# Mutating a minibinder against uridylate kinase

The target is uridylate kinase from Aciduliprofundum: MAVISLGGSIVCGDNIDFNYIFSFRKFLEEQSKNDKIFLVVGGGKIARDYISMASKLGMNEFLQDRIGIMASRINASLFLGNYSYPKVADNVEEAVIASGSYPVVLMGGTEPGHTTDAVSLLIAERIGERRVINMTSVGGVYDKDPRKYKDAKIIRRMSYRKAQEMFLSRDMDAGLNLPFDLVSIKIAERSKIEICIMGKSIEDLKKAMLNGECKGTIIGITND

The starting design is a three-helix minibinder of 63 residues: HDDDDISPEERARLDRRMKRLLVEILDDGDPELAGRLYNAWRRAPPRQRAAVIERYARARRAR

Here is the predicted structure of the unmutated complex.
Amino acid sequence: MAVISLGGSIVCGDNIDFNYIFSFRKFLEEQSKNDKIFLVVGGGKIARDYISMASKLGMNEFLQDRIGIMASRINASLFLGNYSYPKVADNVEEAVIASGSYPVVLMGGTEPGHTTDAVSLLIAERIGERRVINMTSVGGVYDKDPRKYKDAKIIRRMSYRKAQEMFLSRDMDAGLNLPFDLVSIKIAERSKIEICIMGKSIEDLKKAMLNGECKGTIIGITND
Amino acid sequence: HDDDDISPEERARLDRRMKRLLVEILDDGDPELAGRLYNAWRRAPPRQRAAVIERYARARRAR
Repeated sequence: MAVISLGGSIVCGDNIDFNYIFSFRKFLEEQSKNDKIFLVVGGGKIARDYISMASKLGMNEFLQDRIGIMASRINASLFLGNYSYPKVADNVEEAVIASGSYPVVLMGGTEPGHTTDAVSLLIAERIGERRVINMTSVGGVYDKDPRKYKDAKIIRRMSYRKAQEMFLSRDMDAGLNLPFDLVSIKIAERSKIEICIMGKSIEDLKKAMLNGECKGTIIGITND
Repeated sequence: HDDDDISPEERARLDRRMKRLLVEILDDGDPELAGRLYNAWRRAPPRQRAAVIERYARARRAR
């Protein structure tokens, strides 16, 4: 059983990535023959663009949050197939129930305040799964911004506490984007769920599912 | 003419205020409200960030 959060920027950077989505759908169809998969898909650029427009139009925060959720659900809908529950599940309880009858269950956002990474952790918590796989465009947690510094190094393993400290100590406006959020770290910590943060490689995803290998960063119980 | 024009010092002060509030909400045991603050912060242009912080500080007190 696998719980996967797929970053929306992987699905839709400047444009919708047909080749990646096509390959991922083939992976889902093949992998679903032997495994149950929850896939939570983020909103990416589509969400950011629509929310930006909603803000310019003077729409309130509730409506902006609803638009972001809808955008993530549109992205998730691109992964529906004959292997899946035939709709994007509305909430974690629906997703867990559907997993009793379908090998793949798709989700986007659910409620204001939960990132799609947080949704994947809520699923894992509900089903007793001890790990989530977060696929990100960055590929892991770096000690400094890899887009600005050629000597940036990936951190292979870190504690929940270290992740929290890193989040709180960094200047969020300086362009350093962390591939995790504090809400997700707190959910993972309370249920001792390990987070494997990796890039977009479907082959690396297959290895993570087969043997637990994480090519990026593991956030979990450790000494640091 | 940049809508992001607040001083670096003011940005840093608001960033520290947001992070403090975020931790306080999480310590209250309310990850949903914390997540809403974080999302609102990320979406807000810099000149609106003080209002975001005050709005969520008020929401916290009402809980």

All structures and binding outcomes here are computed predictions, with no experiment behind them.

On the binder's first helix, Lys19 hydrogen-bonds to the backbone of target Leu168 and Arg170 and lies against target Leu168 and Met172. Binder Leu22, Val23 and Leu26 cover target Leu168, Leu182 and Lys186. On the second helix, Arg36 rests on target Pro112, Tyr38 meets target Phe167 and Met172, and Arg43 touches target Ile51 while forming a salt bridge with target Asp65. On the third, Arg49 pairs with target Asp173, while Arg55 and Tyr56 engage target Glu61. Two binder acids sit near like charges: Asp15 by target Asp171, and Glu32 by target Glu111. This design is the first incumbent, the best so far, on which new mutations are made.

Round 1. K19R+L26W+R43L+R55H is expected to lower affinity sharply. The original side chains supply backbone hydrogen bonds, packing on target Leu182, and salt bridges to target Asp65 and Glu61. The variant cannot be placed reliably on the target, so its new contacts are unknown and no single mutation can be blamed.

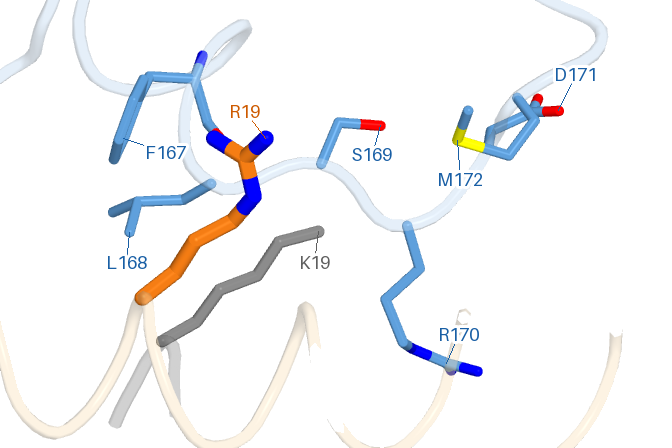
K19R beside target Leu168, Arg170 and Met172, with the old side chain gray, the new one orange and target residues blue. These views use one predicted model apiece and draw its polar contacts as dashes; the discussion ignores those that don't recur across predictions.

Round 2. On this prediction, R36M+Y38R+R55K+Y56E would make binding weaker. No dependable pose emerges. Plausibly, arginine at binder position 38 suits the nonpolar target Phe167 poorly, and the new Glu56 repels target Glu61 where tyrosine offered a hydrogen bond.

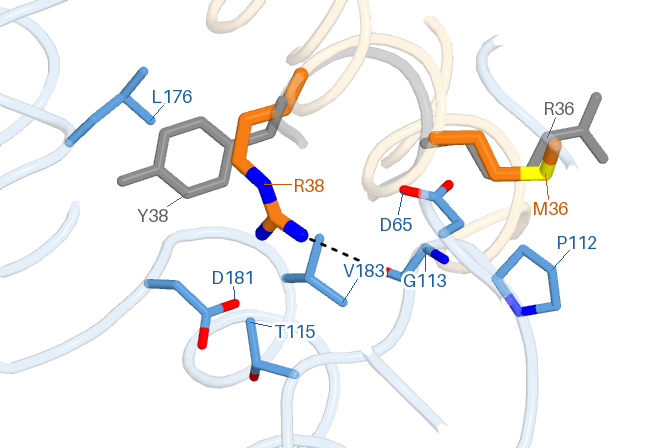
Y38R and R36M with target Pro112, Thr115 and Asp181.

Round 3. The predicted effect of K19L+R43L+R49A+R55Q is strongly unfavorable. Four positive side chains go, including the partners of target Asp65, Asp173 and Glu61. The variant's placement is uncertain, but none of the replacements can form a salt bridge, which may explain the loss.

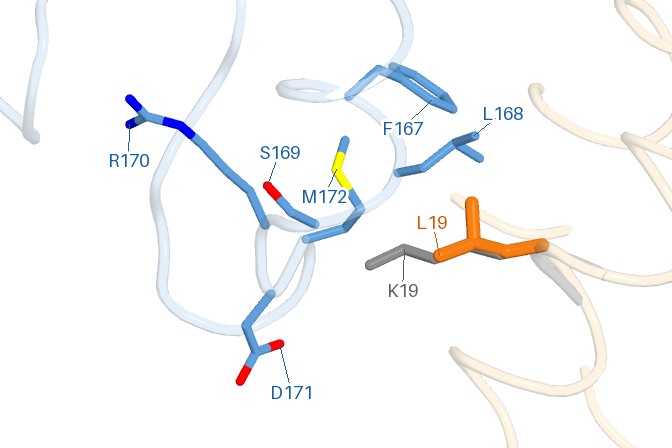
K19L, laid onto the earlier design's pose, near target Leu168 and Arg170.

Round 4. For D15V+R43N, predicted affinity is compromised. Valine removes a like charge near target Asp171, while asparagine gives up the charge that pairs with target Asp65. The second change may outweigh the first, though there is no trustworthy structure to check.

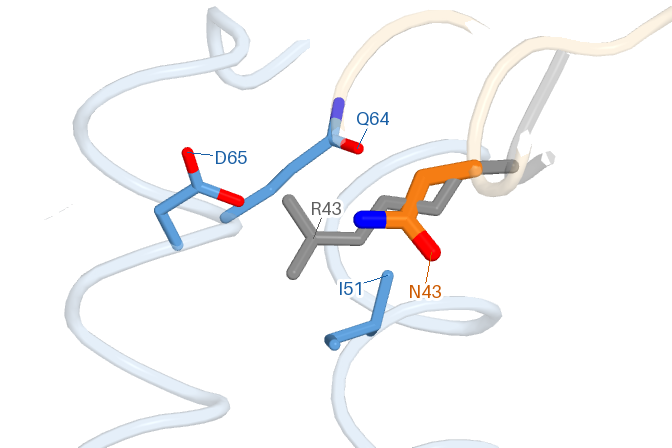
R43N with target Ile51, Gln64 and Asp65.

Round 5. Applied to the incumbent, K19Q+A34M disfavors modelled binding. Glutamine is shorter than lysine and uncharged, so it may hold the target backbone less well, and methionine adds bulk where binder Ala34 only grazes target Val183. The pose is again unresolved, and the starting design remains the incumbent.

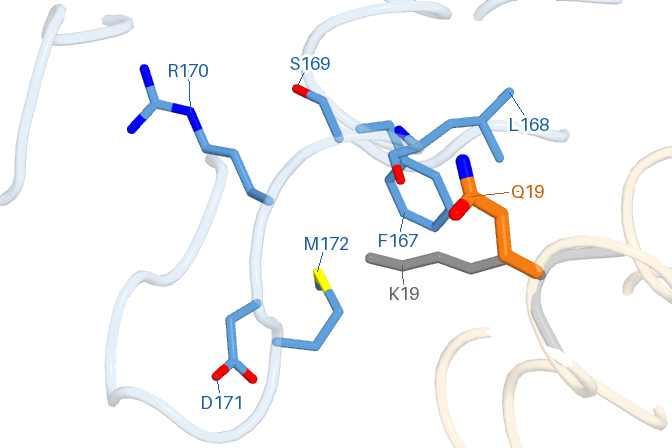
K19Q, superimposed on the earlier design's pose, near target Leu168 and Arg170.

Round 6. With P31F+W41F, predicted affinity goes up. Binder Pro31 hardly reaches the target, whereas Phe31 lies against target Val183, Lys186, Ile187 and Arg190. Further along the second helix, Phe41 meets target Met172, where tryptophan had no lasting contact, and binder Asp15 and Met18 also reach that methionine. Both rings probably bury nonpolar surface, though their shares cannot be separated. Both mutations are carried forward.

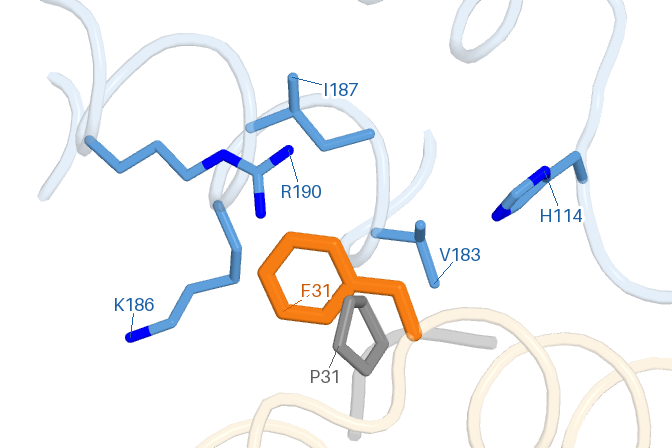
P31F with target Val183, Lys186, Ile187 and Arg190.

Round 7. M18Y+E32L is expected to raise affinity. Leu32 replaces the acid beside target Glu111 and settles against the target loop at Glu111, Gly113 and His114, while binder Tyr38 gains target Thr115 and Asp181. Tyr18 only brushes target Phe167. Binder positions 15, 18 and 19 let go of target Met172, and Phe31 loses target Arg190. Trading repulsion for packing is a likely benefit, although E32L is not tested alone. This variant becomes the incumbent.

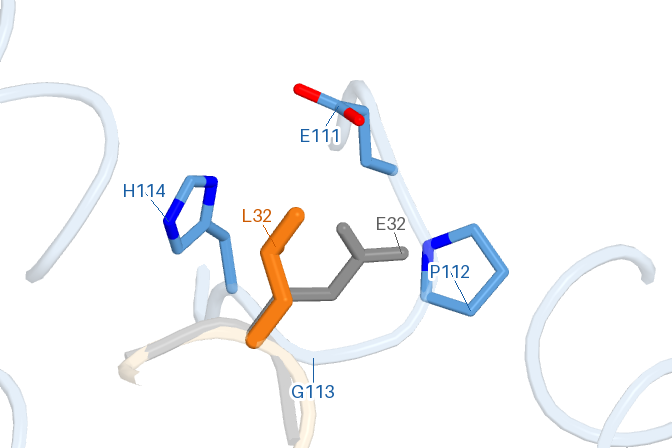
E32L with target Glu111, Gly113 and His114.

Round 8. On this prediction, F31H+R55K would leave binding about the same. His31 keeps target Val183 but loses target Lys186 and Ile187, Lys55 preserves the salt bridge to target Glu61, and binder Tyr18 picks up target Met172. The lost packing may be modest in value or offset by that gain. The incumbent stays.

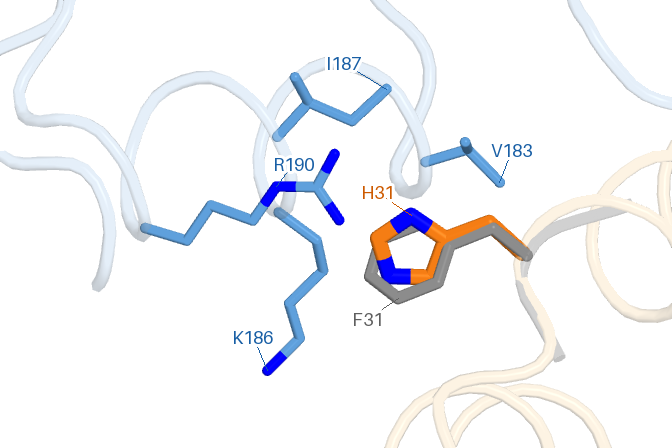
F31H with target Val183, Lys186 and Ile187.

Round 9. The computed effect of R11V+R43Y on binding is strongly unfavorable. Val11, on the first helix, loses the salt bridge that arginine makes with target Asp173. Tyr43 still touches target Ile51 but no longer pairs with target Asp65. Binder Phe41 also leaves target Met172, though Arg36 gains a hydrogen bond to the backbone of target Pro112. The two lost charge pairs are the likeliest cause.

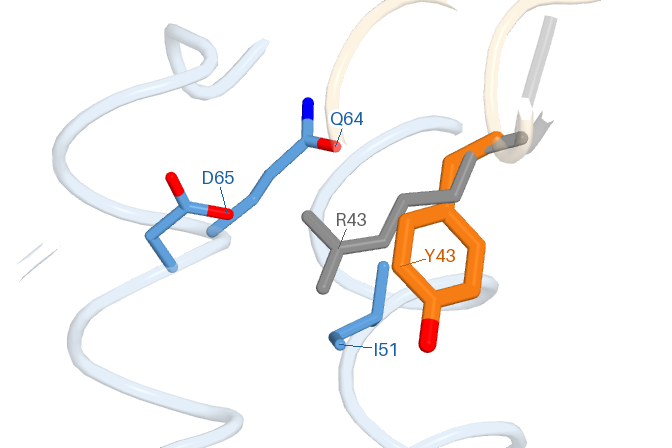
R43Y with target Ile51, Gln64 and Asp65.

Round 10. For Y38F+N39A+F41R+Y56M, modelled affinity is reduced. Without its hydroxyl, binder residue 38 keeps target Phe167 and Asp181 but loses target Thr115. Met56 gives up the hydrogen bond to target Glu61. Arg41 still reaches target Met172, now bringing a charge to a nonpolar partner, and binder position 39 stays marginal. Several small costs may be adding up.

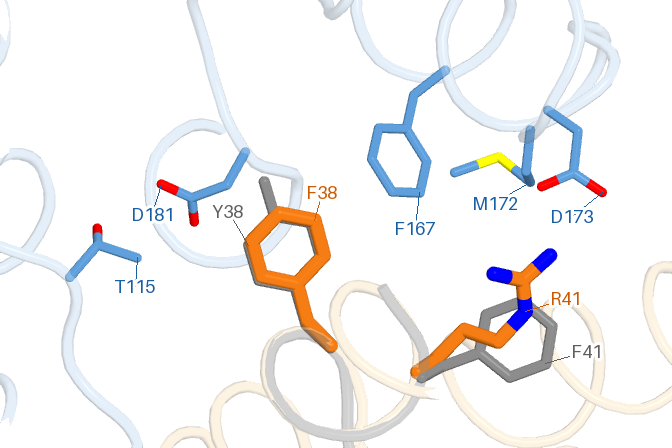
Y38F and F41R with target Thr115, Phe167, Met172 and Asp181.

Round 11. Applied to the incumbent, L32Y+R36L heavily disfavors predicted binding. Tyr32 touches target Pro112 in place of the three loop residues that leucine covers, while Leu36 keeps target Pro112 and adds target Gly113. Binder Tyr56 also loses its hydrogen bond to target Glu61. The larger ring may fit the loop poorly and shift the binder.

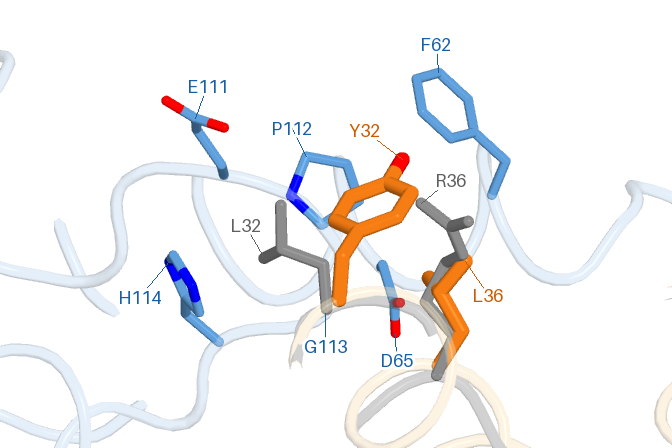
L32Y and R36L with target Glu111, Pro112, Gly113 and His114.

Round 12. With K19E+R49M, predicted affinity drops steeply. No reliable pose is found, but glutamate cannot donate lysine's hydrogen bonds to the target backbone, and methionine cannot replace the salt bridge to target Asp173. Either loss could matter.

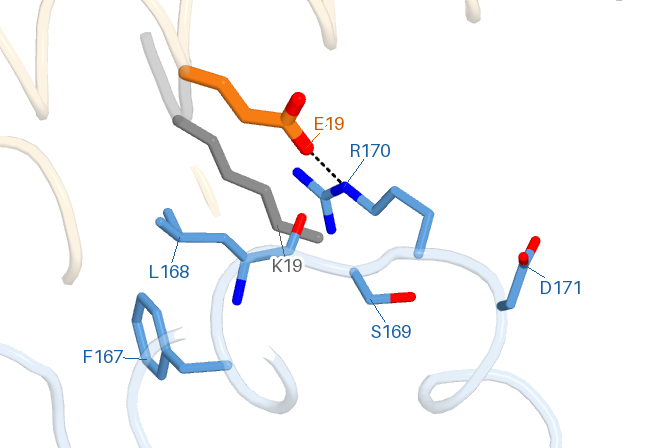
K19E with target Leu168, Arg170 and Asp171.

Round 13. I25L+N39G+Y56F+A59E is expected to raise affinity. Phe56 lies against target Glu61 instead of hydrogen-bonding to it, and Gly39 drops asparagine's glancing contacts. Binder positions 25 and 59 make no persistent target contact before or after. Binder Arg43 gains a hydrogen bond to target Gln64, which may help, but the contacts do not clearly explain the gain. All four mutations join the incumbent.

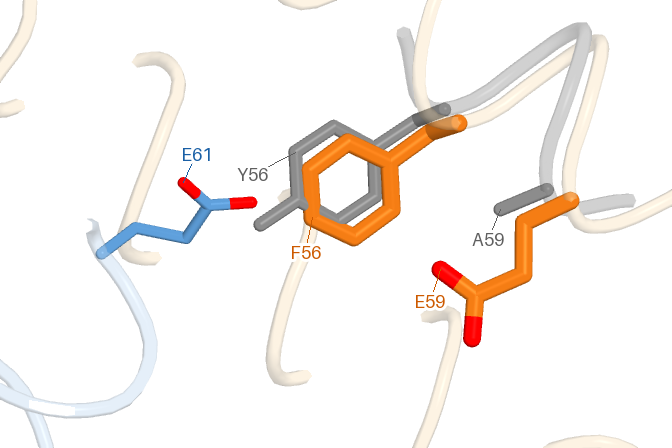
Y56F and A59E with target Glu61.

Round 14. On this prediction, L26E+F31Q would make binding weaker. Glu26 keeps target Lys186 but loses target Leu182 and Val183. Gln31 retains target Val183 and Ile187, loses target Lys186 and adds a hydrogen bond to target His114. Two polar side chains seem a poor exchange on this largely hydrophobic helix face.

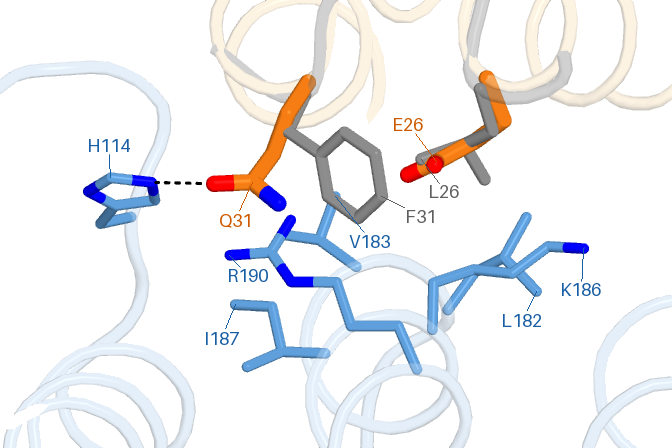
F31Q and L26E with target His114, Leu182, Val183 and Lys186.

Round 15. The predicted effect of D15E+Y38R+R43Y+R49K is strongly unfavorable. Binder positions 15 and 49 keep their charges, but the ring on target Phe167 and the arginine holding target Gln64 and Asp65 are both replaced. Those are plausible causes, although the variant has no well-defined pose.

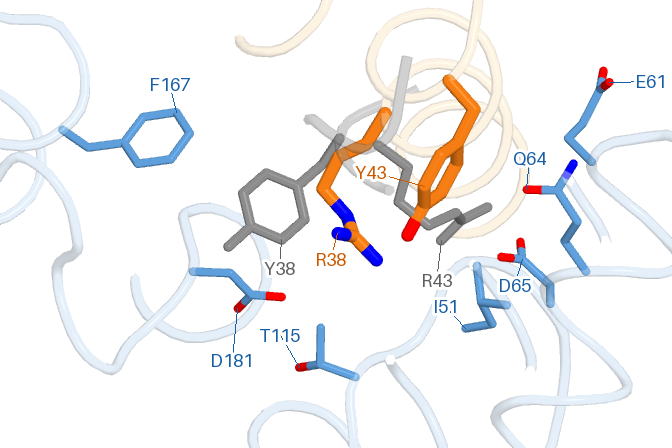
R43Y and Y38R with target Gln64, Asp65, Thr115 and Phe167.

Round 16. For Y18F+Y38M+A40M+F56R, computed affinity is compromised. Phe18 packs against target Phe167 and Met172, Met40 stays on target Glu61, and Arg56 forms a salt bridge with that acid. Met38 trades target Thr115 and Asp181 for target Leu176, Leu182 and Val183. Meanwhile, binder Arg11 loses target Asp173 and Arg43 loses target Gln64. The new contacts apparently fail to repay those given up.

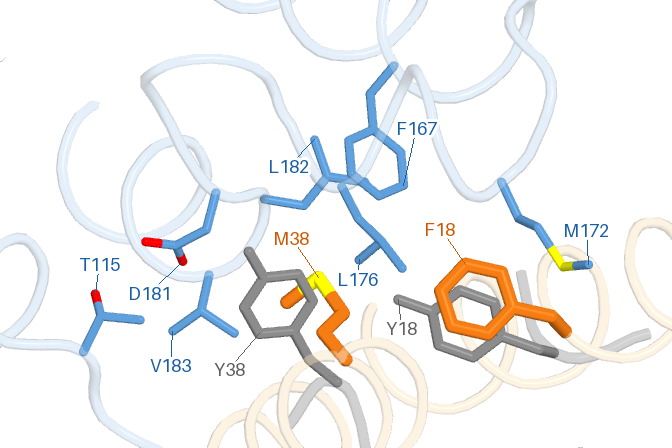
Y38M and Y18F with target Thr115, Phe167, Met172 and Asp181.

Round 17. Applied to the incumbent, D15A+R43Q disfavors predicted binding. Ala15 removes the like charge near target Asp171. Gln43 touches target Ile51 and hydrogen-bonds to target Asp65, but the salt bridge and the bond to target Gln64 are gone. As in round 4, relieving repulsion seems not to compensate for losing the arginine.

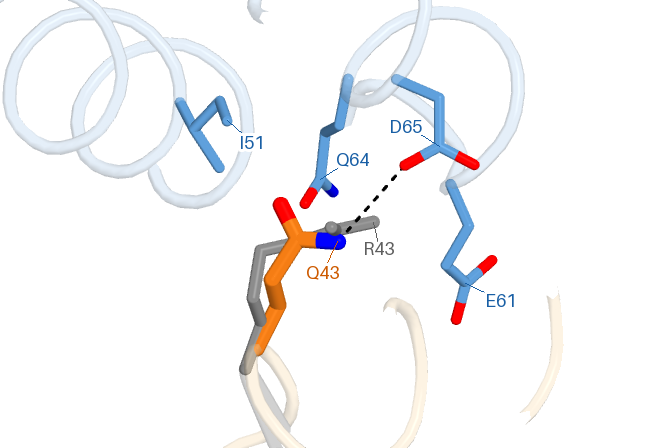
R43Q with target Ile51, Gln64 and Asp65.

The best design is the incumbent from round 13. It carries M18Y+I25L+P31F+E32L+N39G+W41F+Y56F+A59E, has a confidently modelled interface, and is predicted to bind far better than the start.

Its sequence is: HDDDDISPEERARLDRRYKRLLVELLDDGDFLLAGRLYGAFRRAPPRQRAAVIERFARERRAR

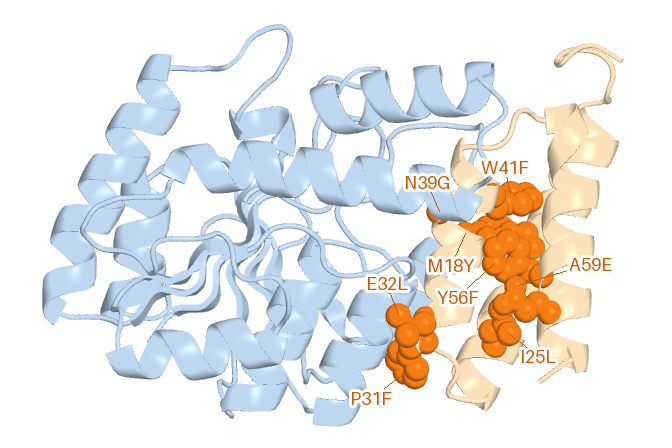
The final complex, with the target pale blue, the binder pale orange and side chains that differ from the start as orange spheres.

For this target, the predictions favor nonpolar packing combined with well-placed positive charges. Binder Leu22, Leu26 and Phe31 cover the target helix from Leu182 to Ile187, although histidine at position 31 is tolerated alongside R55K. Leucine at binder position 32 suits the target loop from Glu111 to His114, Phe41 meets target Met172, and Tyr38 spans target Thr115, Phe167 and Asp181. The favored polar contacts run from binder Lys19 to the target backbone, Arg43 to target Gln64 and Asp65, Arg11 and Arg49 to target Asp173, and arginine or lysine at position 55 to target Glu61. Beside that last pair, binder position 56 can do without its hydroxyl.

The predictions argue against replacing binder Lys19, Tyr38 or Arg43, making positions 26 and 31 polar together, or pairing tyrosine at 32 with leucine at 36. Because every round changes several residues at once, each single-position preference remains an inference.